The target was a Sel1 repeat family protein from Alphaproteobacteria.

Target sequence: MRNRFVVMLLTSAVALSASFAQAATRSNGPIEMAKVEDPASEMKCLEAFVNSEFDFAHSLCLSLAQQGMPDAQLVTGLMYALGEGTEQNSNLAKLWLKEAVRNGSLEAKEALVDLKLAD

Starting minibinder sequence: MSEEEKAEKELQRAKNIIYILMRLVRSTGADEDLYRALEKARDEELSKNPEEIRKELQEQFKAILEEVERKLA

This is the structural model for those sequences.
Amino acid sequence: MRNRFVVMLLTSAVALSASFAQAATRSNGPIEMAKVEDPASEMKCLEAFVNSEFDFAHSLCLSLAQQGMPDAQLVTGLMYALGEGTEQNSNLAKLWLKEAVRNGSLEAKEALVDLKLAD
Amino acid sequence: MSEEEKAEKELQRAKNIIYILMRLVRSTGADEDLYRALEKARDEELSKNPEEIRKELQEQFKAILEEVERKLA
Repeated sequence: MRNRFVVMLLTSAVALSASFAQAATRSNGPIEMAKVEDPASEMKCLEAFVNSEFDFAHSLCLSLAQQGMPDAQLVTGLMYALGEGTEQNSNLAKLWLKEAVRNGSLEAKEALVDLKLAD
Repeated sequence: MSEEEKAEKELQRAKNIIYILMRLVRSTGADEDLYRALEKARDEELSKNPEEIRKELQEQFKAILEEVERKLA
């Protein structure tokens, strides 16, 4: 029997997809040379991580994290914490999660505590 | 890998997906009810059914991204 959380997720998917589409299109400029700052590239990083495509996710998310994209920094830190697509490394996990916190990620701050990587 | 270590990694893996979705919900200004549901899943439901919750979260995220791609095409 599905619980109320699963039902709520299913009913919210349409509203969330409209919000994501709007955020993904906020870089409406002409087609430029492949910019790693493109929000669509950051979304592909998150998609790969959620779908357990770890080798691709680590490669893409790390590149975007190095360019300061905060959601990519969060994902990269989480991947180092569990060794997903890379060798597990608690020091690199802490580094990237703290950088995401510096860029405003409350979720990265909670993840640091949960993973026992907080100072 | 022991069964306990495998279960703990699976639990943390599902929790990490929830962190990503919570971040996306917050950053888009979308549904506060969805954010609270994700918090509840992380804090109350996940340990009961981590594999079920993880699979459902993955299916929901995939469906959302497919819809986004259709609208951008």

All structures and binding outcomes were computational predictions, not experimental observations.

## Round 1: Arg23Gln

Predicted binding with Arg23Gln improved, and this variant became the template. In the binder's first helix, Arg23 had formed a salt bridge with target Asp71. Gln23 still lay against target Leu74 and Glu107, but hydrogen-bonded to Asp71, Ser105 and the Pro70 backbone. The shorter amide, both a donor and an acceptor, probably matched these polar groups better.

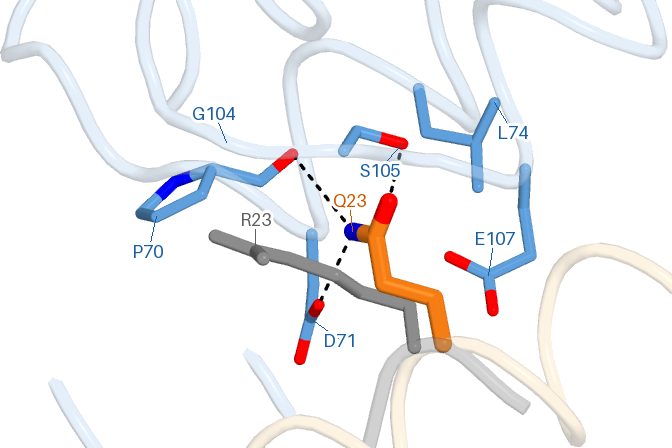
Arg23Gln, with the old side chain gray, the new one orange, and target residues including Pro70, Asp71 and Ser105 blue. In every panel, a dashed line is a polar contact in that particular model; a bond that most other predictions lack is treated as absent in the text.

## Round 2: Lys9His, Asn16Glu, Tyr19Leu and Lys71Leu

The Lys9His/Asn16Glu/Tyr19Leu/Lys71Leu variant was expected to bind about as well as the template, which was retained. Binder His9 lost a hydrogen bond to the target Leu82 backbone, and binder Glu16 approached the like-charged target Glu84. Binder Leu19 gave up target Glu110, Ala111 and Asp114. New nonpolar contacts, including binder Leu71 against target Ala18 and Ala21, may have compensated.

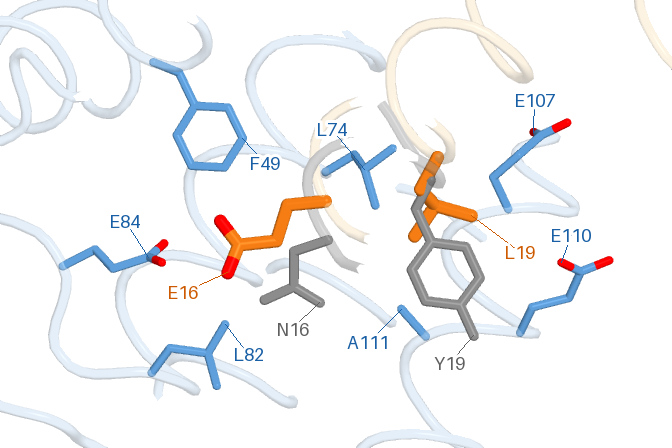
Tyr19Leu and Asn16Glu with target Phe49, Leu82, Glu84 and Glu107.

## Round 3: Asp31Glu

Modelled binding after Asp31Glu was far worse than that of the template, and the change was discarded. This binder loop residue had only grazed target Ser12, and the variant could not be placed reliably on the target. The contacts did not explain so large a loss.

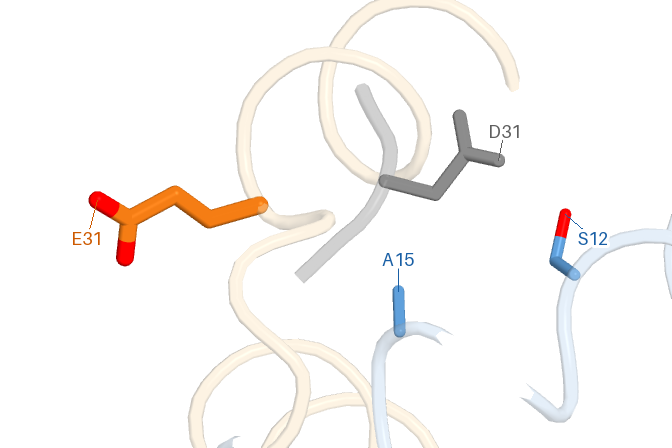
Asp31Glu, superimposed on the template's pose, with target Ser12 and Ala15.

## Round 4: Lys9Leu and Gln60Tyr

Computed binding with Lys9Leu and Gln60Tyr held, and neither was adopted. At binder position 9, nonpolar contact with target Leu82 replaced the hydrogen bond to its backbone. In the third helix, binder Tyr60 left target Leu10 but hydrogen-bonded to Ser12, in what seemed an even exchange overall.

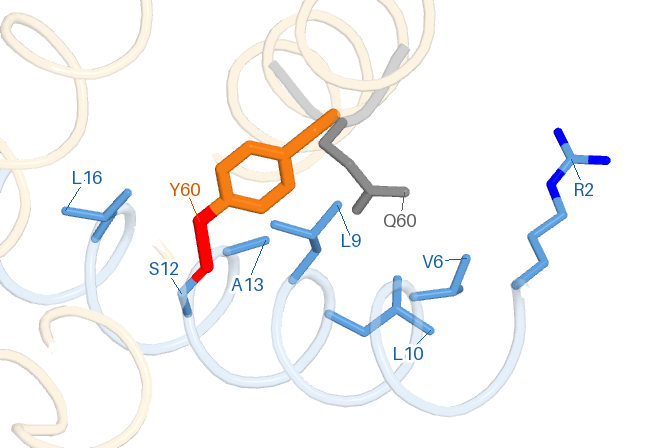
Gln60Tyr with target Leu9, Leu10 and Ser12.

## Round 5: Arg13Thr and Ser27Arg

The Arg13Thr/Ser27Arg variant was predicted to bind more tightly than the template and replaced it. Binder Arg13 had hydrogen-bonded to target Ser52 and the Phe49 and Val50 backbones, whereas threonine bonded to target Glu84. Further along the first helix, Ser27 had scarcely reached target Asp71; arginine formed a salt bridge with it and rested on Pro70. Both changes plausibly suited this acidic surface, but neither was tested alone.

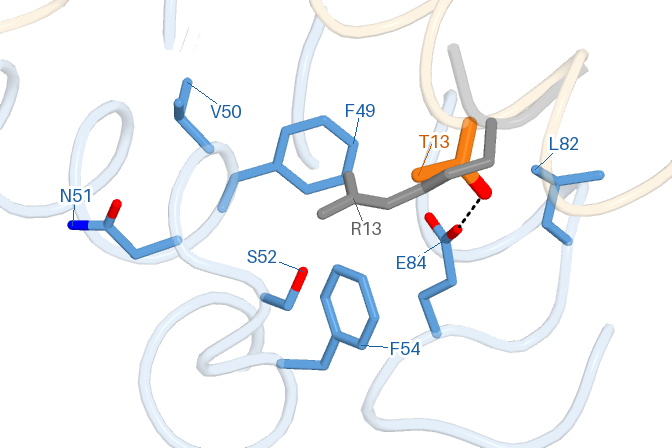
Arg13Thr with target Phe49, Val50, Ser52 and Glu84.

## Round 6: Gln23Arg and Gln58Tyr

Predicted binding after Gln23Arg and Gln58Tyr was worse than that of the template, so both were dropped. Binder Arg23 regained its salt bridge to target Asp71 but lost the hydrogen bonds to Pro70 and Ser105. Binder Tyr58 hydrogen-bonded to target Asn51 instead of the Val50 backbone. Round 1 pointed to the arginine as the likely cause, without excluding the tyrosine.

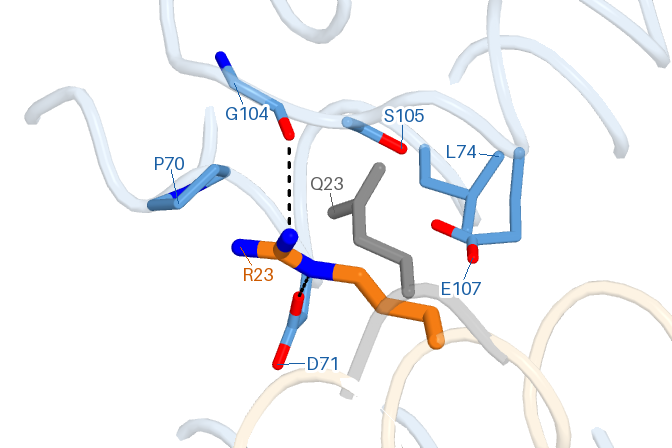
Gln23Arg with target Pro70, Asp71, Gly104 and Ser105.

## Round 7: Glu66Gln

Modelled binding with Glu66Gln was essentially unchanged, and the template stayed. Neither side chain at this third-helix position made lasting contact with the target, which probably made its charge dispensable.

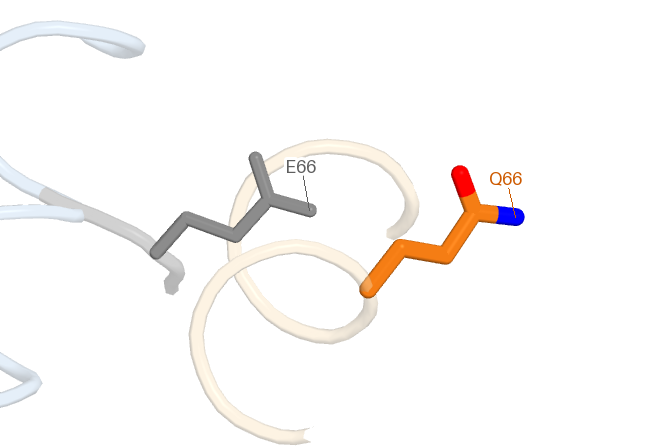
Glu66Gln, with the template superimposed on the new pose and no target residue near enough to draw.

## Round 8: Gln60Val

The Gln60Val variant was expected to bind more tightly than the template and was carried forward. Binder Gln60 had touched target Leu9 and Leu10, whereas valine settled against Phe5 and Val6 of the same target helix. A small nonpolar side chain may have suited this hydrophobic patch better. Binder Glu45 also gained a salt bridge to target Arg4.

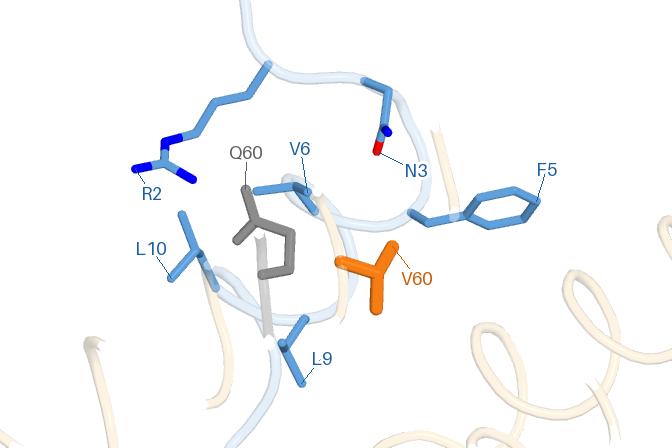
Gln60Val with target Phe5, Val6, Leu9 and Leu10.

## Round 9: Leu65Lys

Computed binding after Leu65Lys was on par with that of the template, which was kept. Although the binder shifted on the target, this third-helix position still contacted target Met43 and Glu47. The lysine's aliphatic stem apparently substituted for leucine.

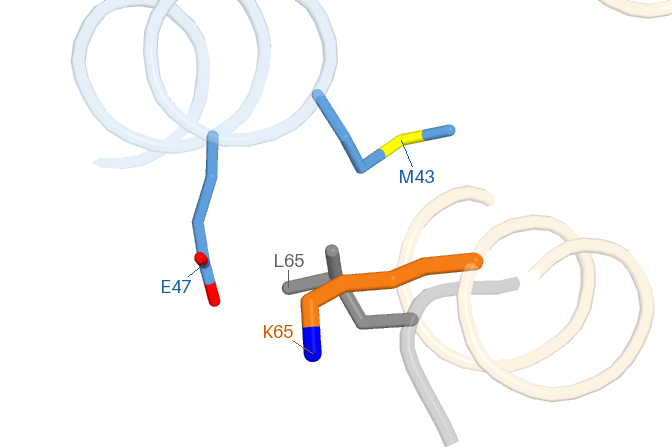
Leu65Lys with target Met43 and Glu47, the template superimposed on the new pose.

## Round 10: Glu66Asp

Predicted binding with Glu66Asp held steady, and the change was not kept. Like glutamate and glutamine, aspartate found no persistent target partner, consistent with a position outside the interface.

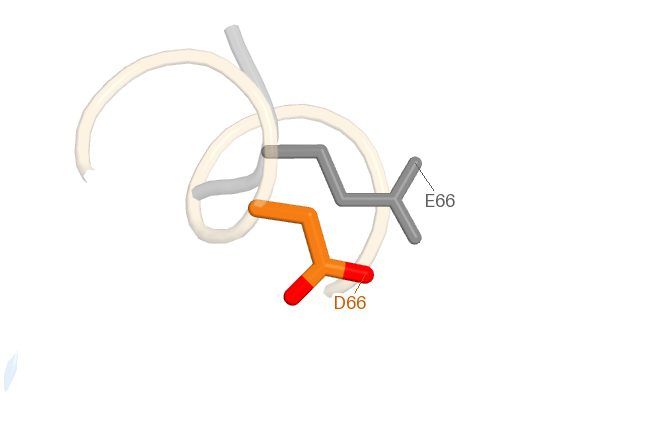
Glu66Asp, with the template overlaid on the new pose and no target residue within drawing range.

## Round 11: Leu34Met

The Leu34Met variant was modelled to bind about as tightly as the template and was set aside. In the binder's second helix, methionine kept contact with target Met8 but lost Leu9. Gains elsewhere, including binder Leu38 against target Phe5, may have offset this.

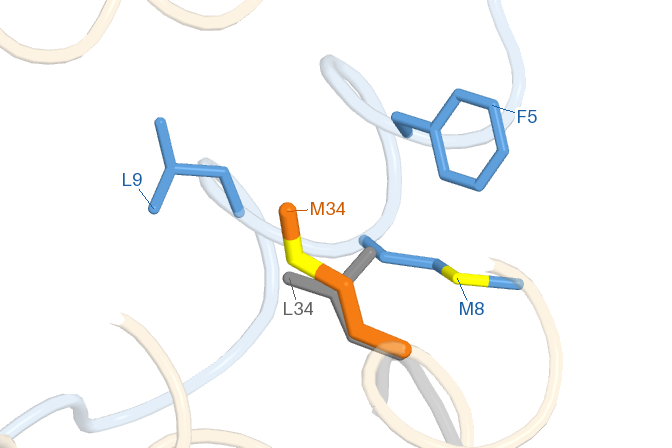
Leu34Met with target Phe5, Met8 and Leu9.

## Round 12: Arg26Trp

Expected binding after Arg26Trp was weaker than that of the template, so arginine was retained. From the first helix, it had formed a salt bridge with target Glu107, hydrogen-bonded to the Gly104 backbone and touched Leu106. Tryptophan made no stable target contact, suggesting that the site favored a flexible, positively charged donor.

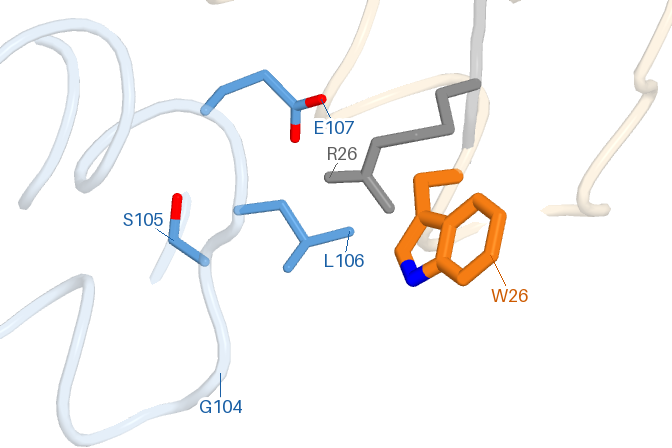
Arg26Trp with target Gly104, Leu106 and Glu107.

## Round 13: Gln23Tyr

Computed binding with Gln23Tyr worsened sharply, and the template was kept. Tyrosine contacted the same target residues as glutamine but made none of its hydrogen bonds to Pro70, Asp71 and Ser105. The ring probably covered these polar groups without satisfying them. Binder Arg27 also lost contact with target Pro70.

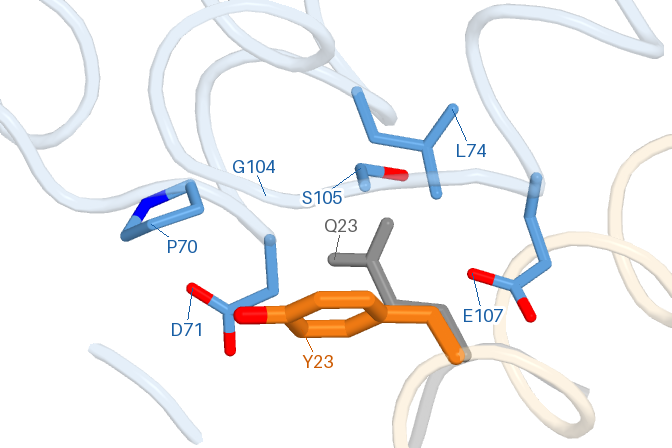
Gln23Tyr with target Pro70, Asp71, Leu74 and Ser105.

## Round 14: Thr28Leu and Val68Ile

The Thr28Leu/Val68Ile variant was predicted to bind about as well as the template and was not adopted. Binder position 28 exchanged target Leu16 and Ser19 for Phe20, which binder position 68 contacted both before and after. Extra hydrophobic bulk here seemed to offer little.

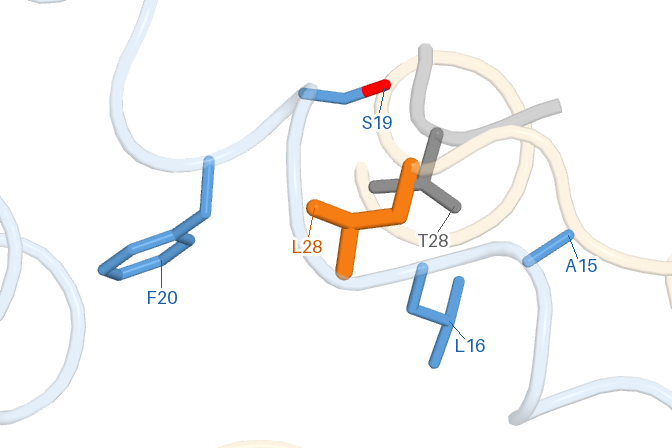
Thr28Leu with target Leu16, Ser19 and Phe20.

## Round 15: Thr28Met

Modelled binding after Thr28Met was comparable to that of the template, which again stayed. Like leucine, methionine at this first-helix position left target Leu16 and Ser19 for Phe20, suggesting a tolerant site.

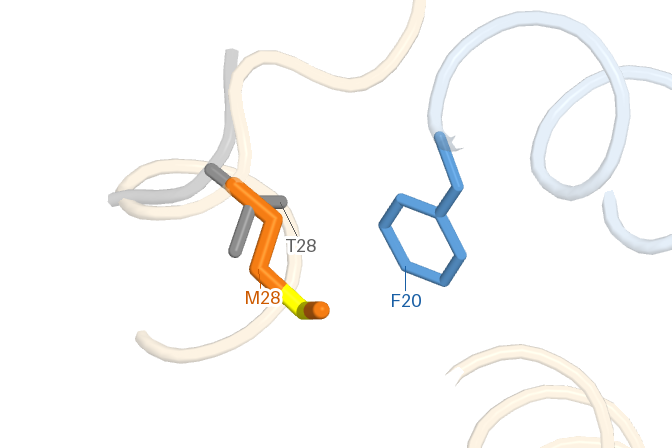
Thr28Met with target Phe20, the template superimposed on the new pose.

## Round 16: Ile20Val, Met22Lys, Gln58Lys and Leu65Lys

Predicted binding with Ile20Val, Met22Lys, Gln58Lys and Leu65Lys improved, and all four entered the template. Binder Val20 kept target Phe49, Leu74 and Val75 but released Leu78 and Leu46, the latter taken up by binder Leu24. Binder Lys22 stayed against target Glu107 and added a salt bridge to Glu110. Binder Lys58 still touched target Val50, and binder Lys65 still met target Met43 and Glu47. Added positive charge may have complemented the acidic surface, but no single change could be credited; Leu65Lys alone had been neutral.

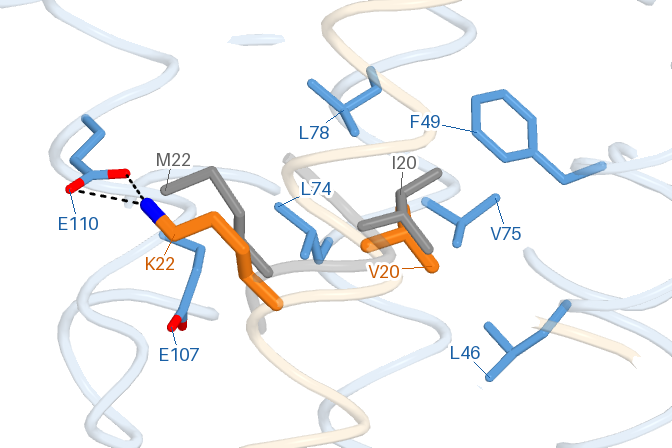
Ile20Val and Met22Lys with target Phe49, Leu74, Val75, Glu107 and Glu110.

## Round 17: Lys9Leu and Lys65Glu

The Lys9Leu/Lys65Glu variant was expected to bind about as well as the template and did not replace it. Binder Leu9 lost the backbone hydrogen bond to target Leu82 and only brushed that residue. Binder Glu65 kept target Met43 but sat near the like-charged Glu47. The contacts did not explain why these apparent penalties were tolerated.

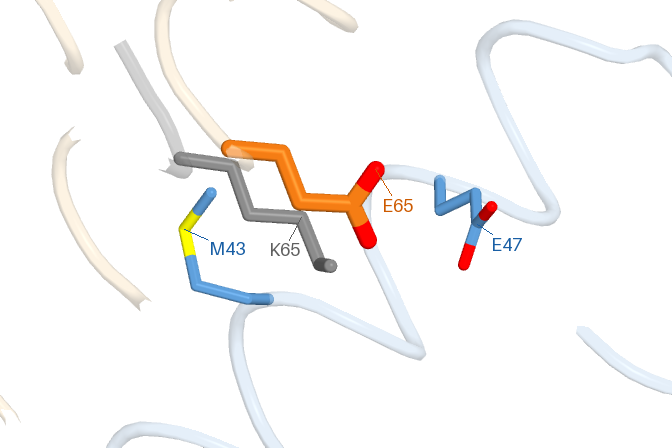
Lys65Glu with target Met43 and Glu47.

## Resulting design and target preferences

The best design was the round 16 variant, predicted to bind far better than the starting minibinder. It carried Arg13Thr, Ile20Val, Met22Lys, Arg23Gln, Ser27Arg, Gln58Lys, Gln60Val and Leu65Lys.

Final sequence: MSEEEKAEKELQTAKNIIYVLKQLVRRTGADEDLYRALEKARDEELSKNPEEIRKELKEVFKAIKEEVERKLA

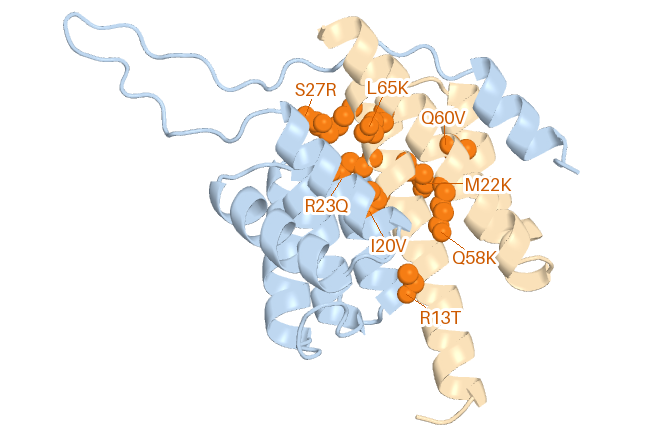
The final complex, with the target pale blue, the binder pale orange and side chains differing from the start as orange spheres.

The predictions favored an interface carried mainly by the binder's first helix, with a nonpolar center flanked by polar and basic residues. Binder Ile17, Val20 and Leu24, with Phe61 from the third helix, covered target Leu46, Phe49, Val50, Leu74 and Val75. The clearest preferences in the first helix were a hydrogen-bonding glutamine at 23 and an arginine at 26, facing target Glu107. Binder Thr13, Lys22 and Arg27 paired with target Glu84, Glu110 and Asp71, respectively, although each was favored only in combination with other changes. A small nonpolar valine was preferred at binder position 60, even though its target contacts were not evident in the final model.

Binder positions 9, 28, 34, 65 and 66 tolerated the substitutions tried. The predictions disfavored arginine or tyrosine at 23, tryptophan at 26, and even the conservative replacement of loop Asp31 by glutamate.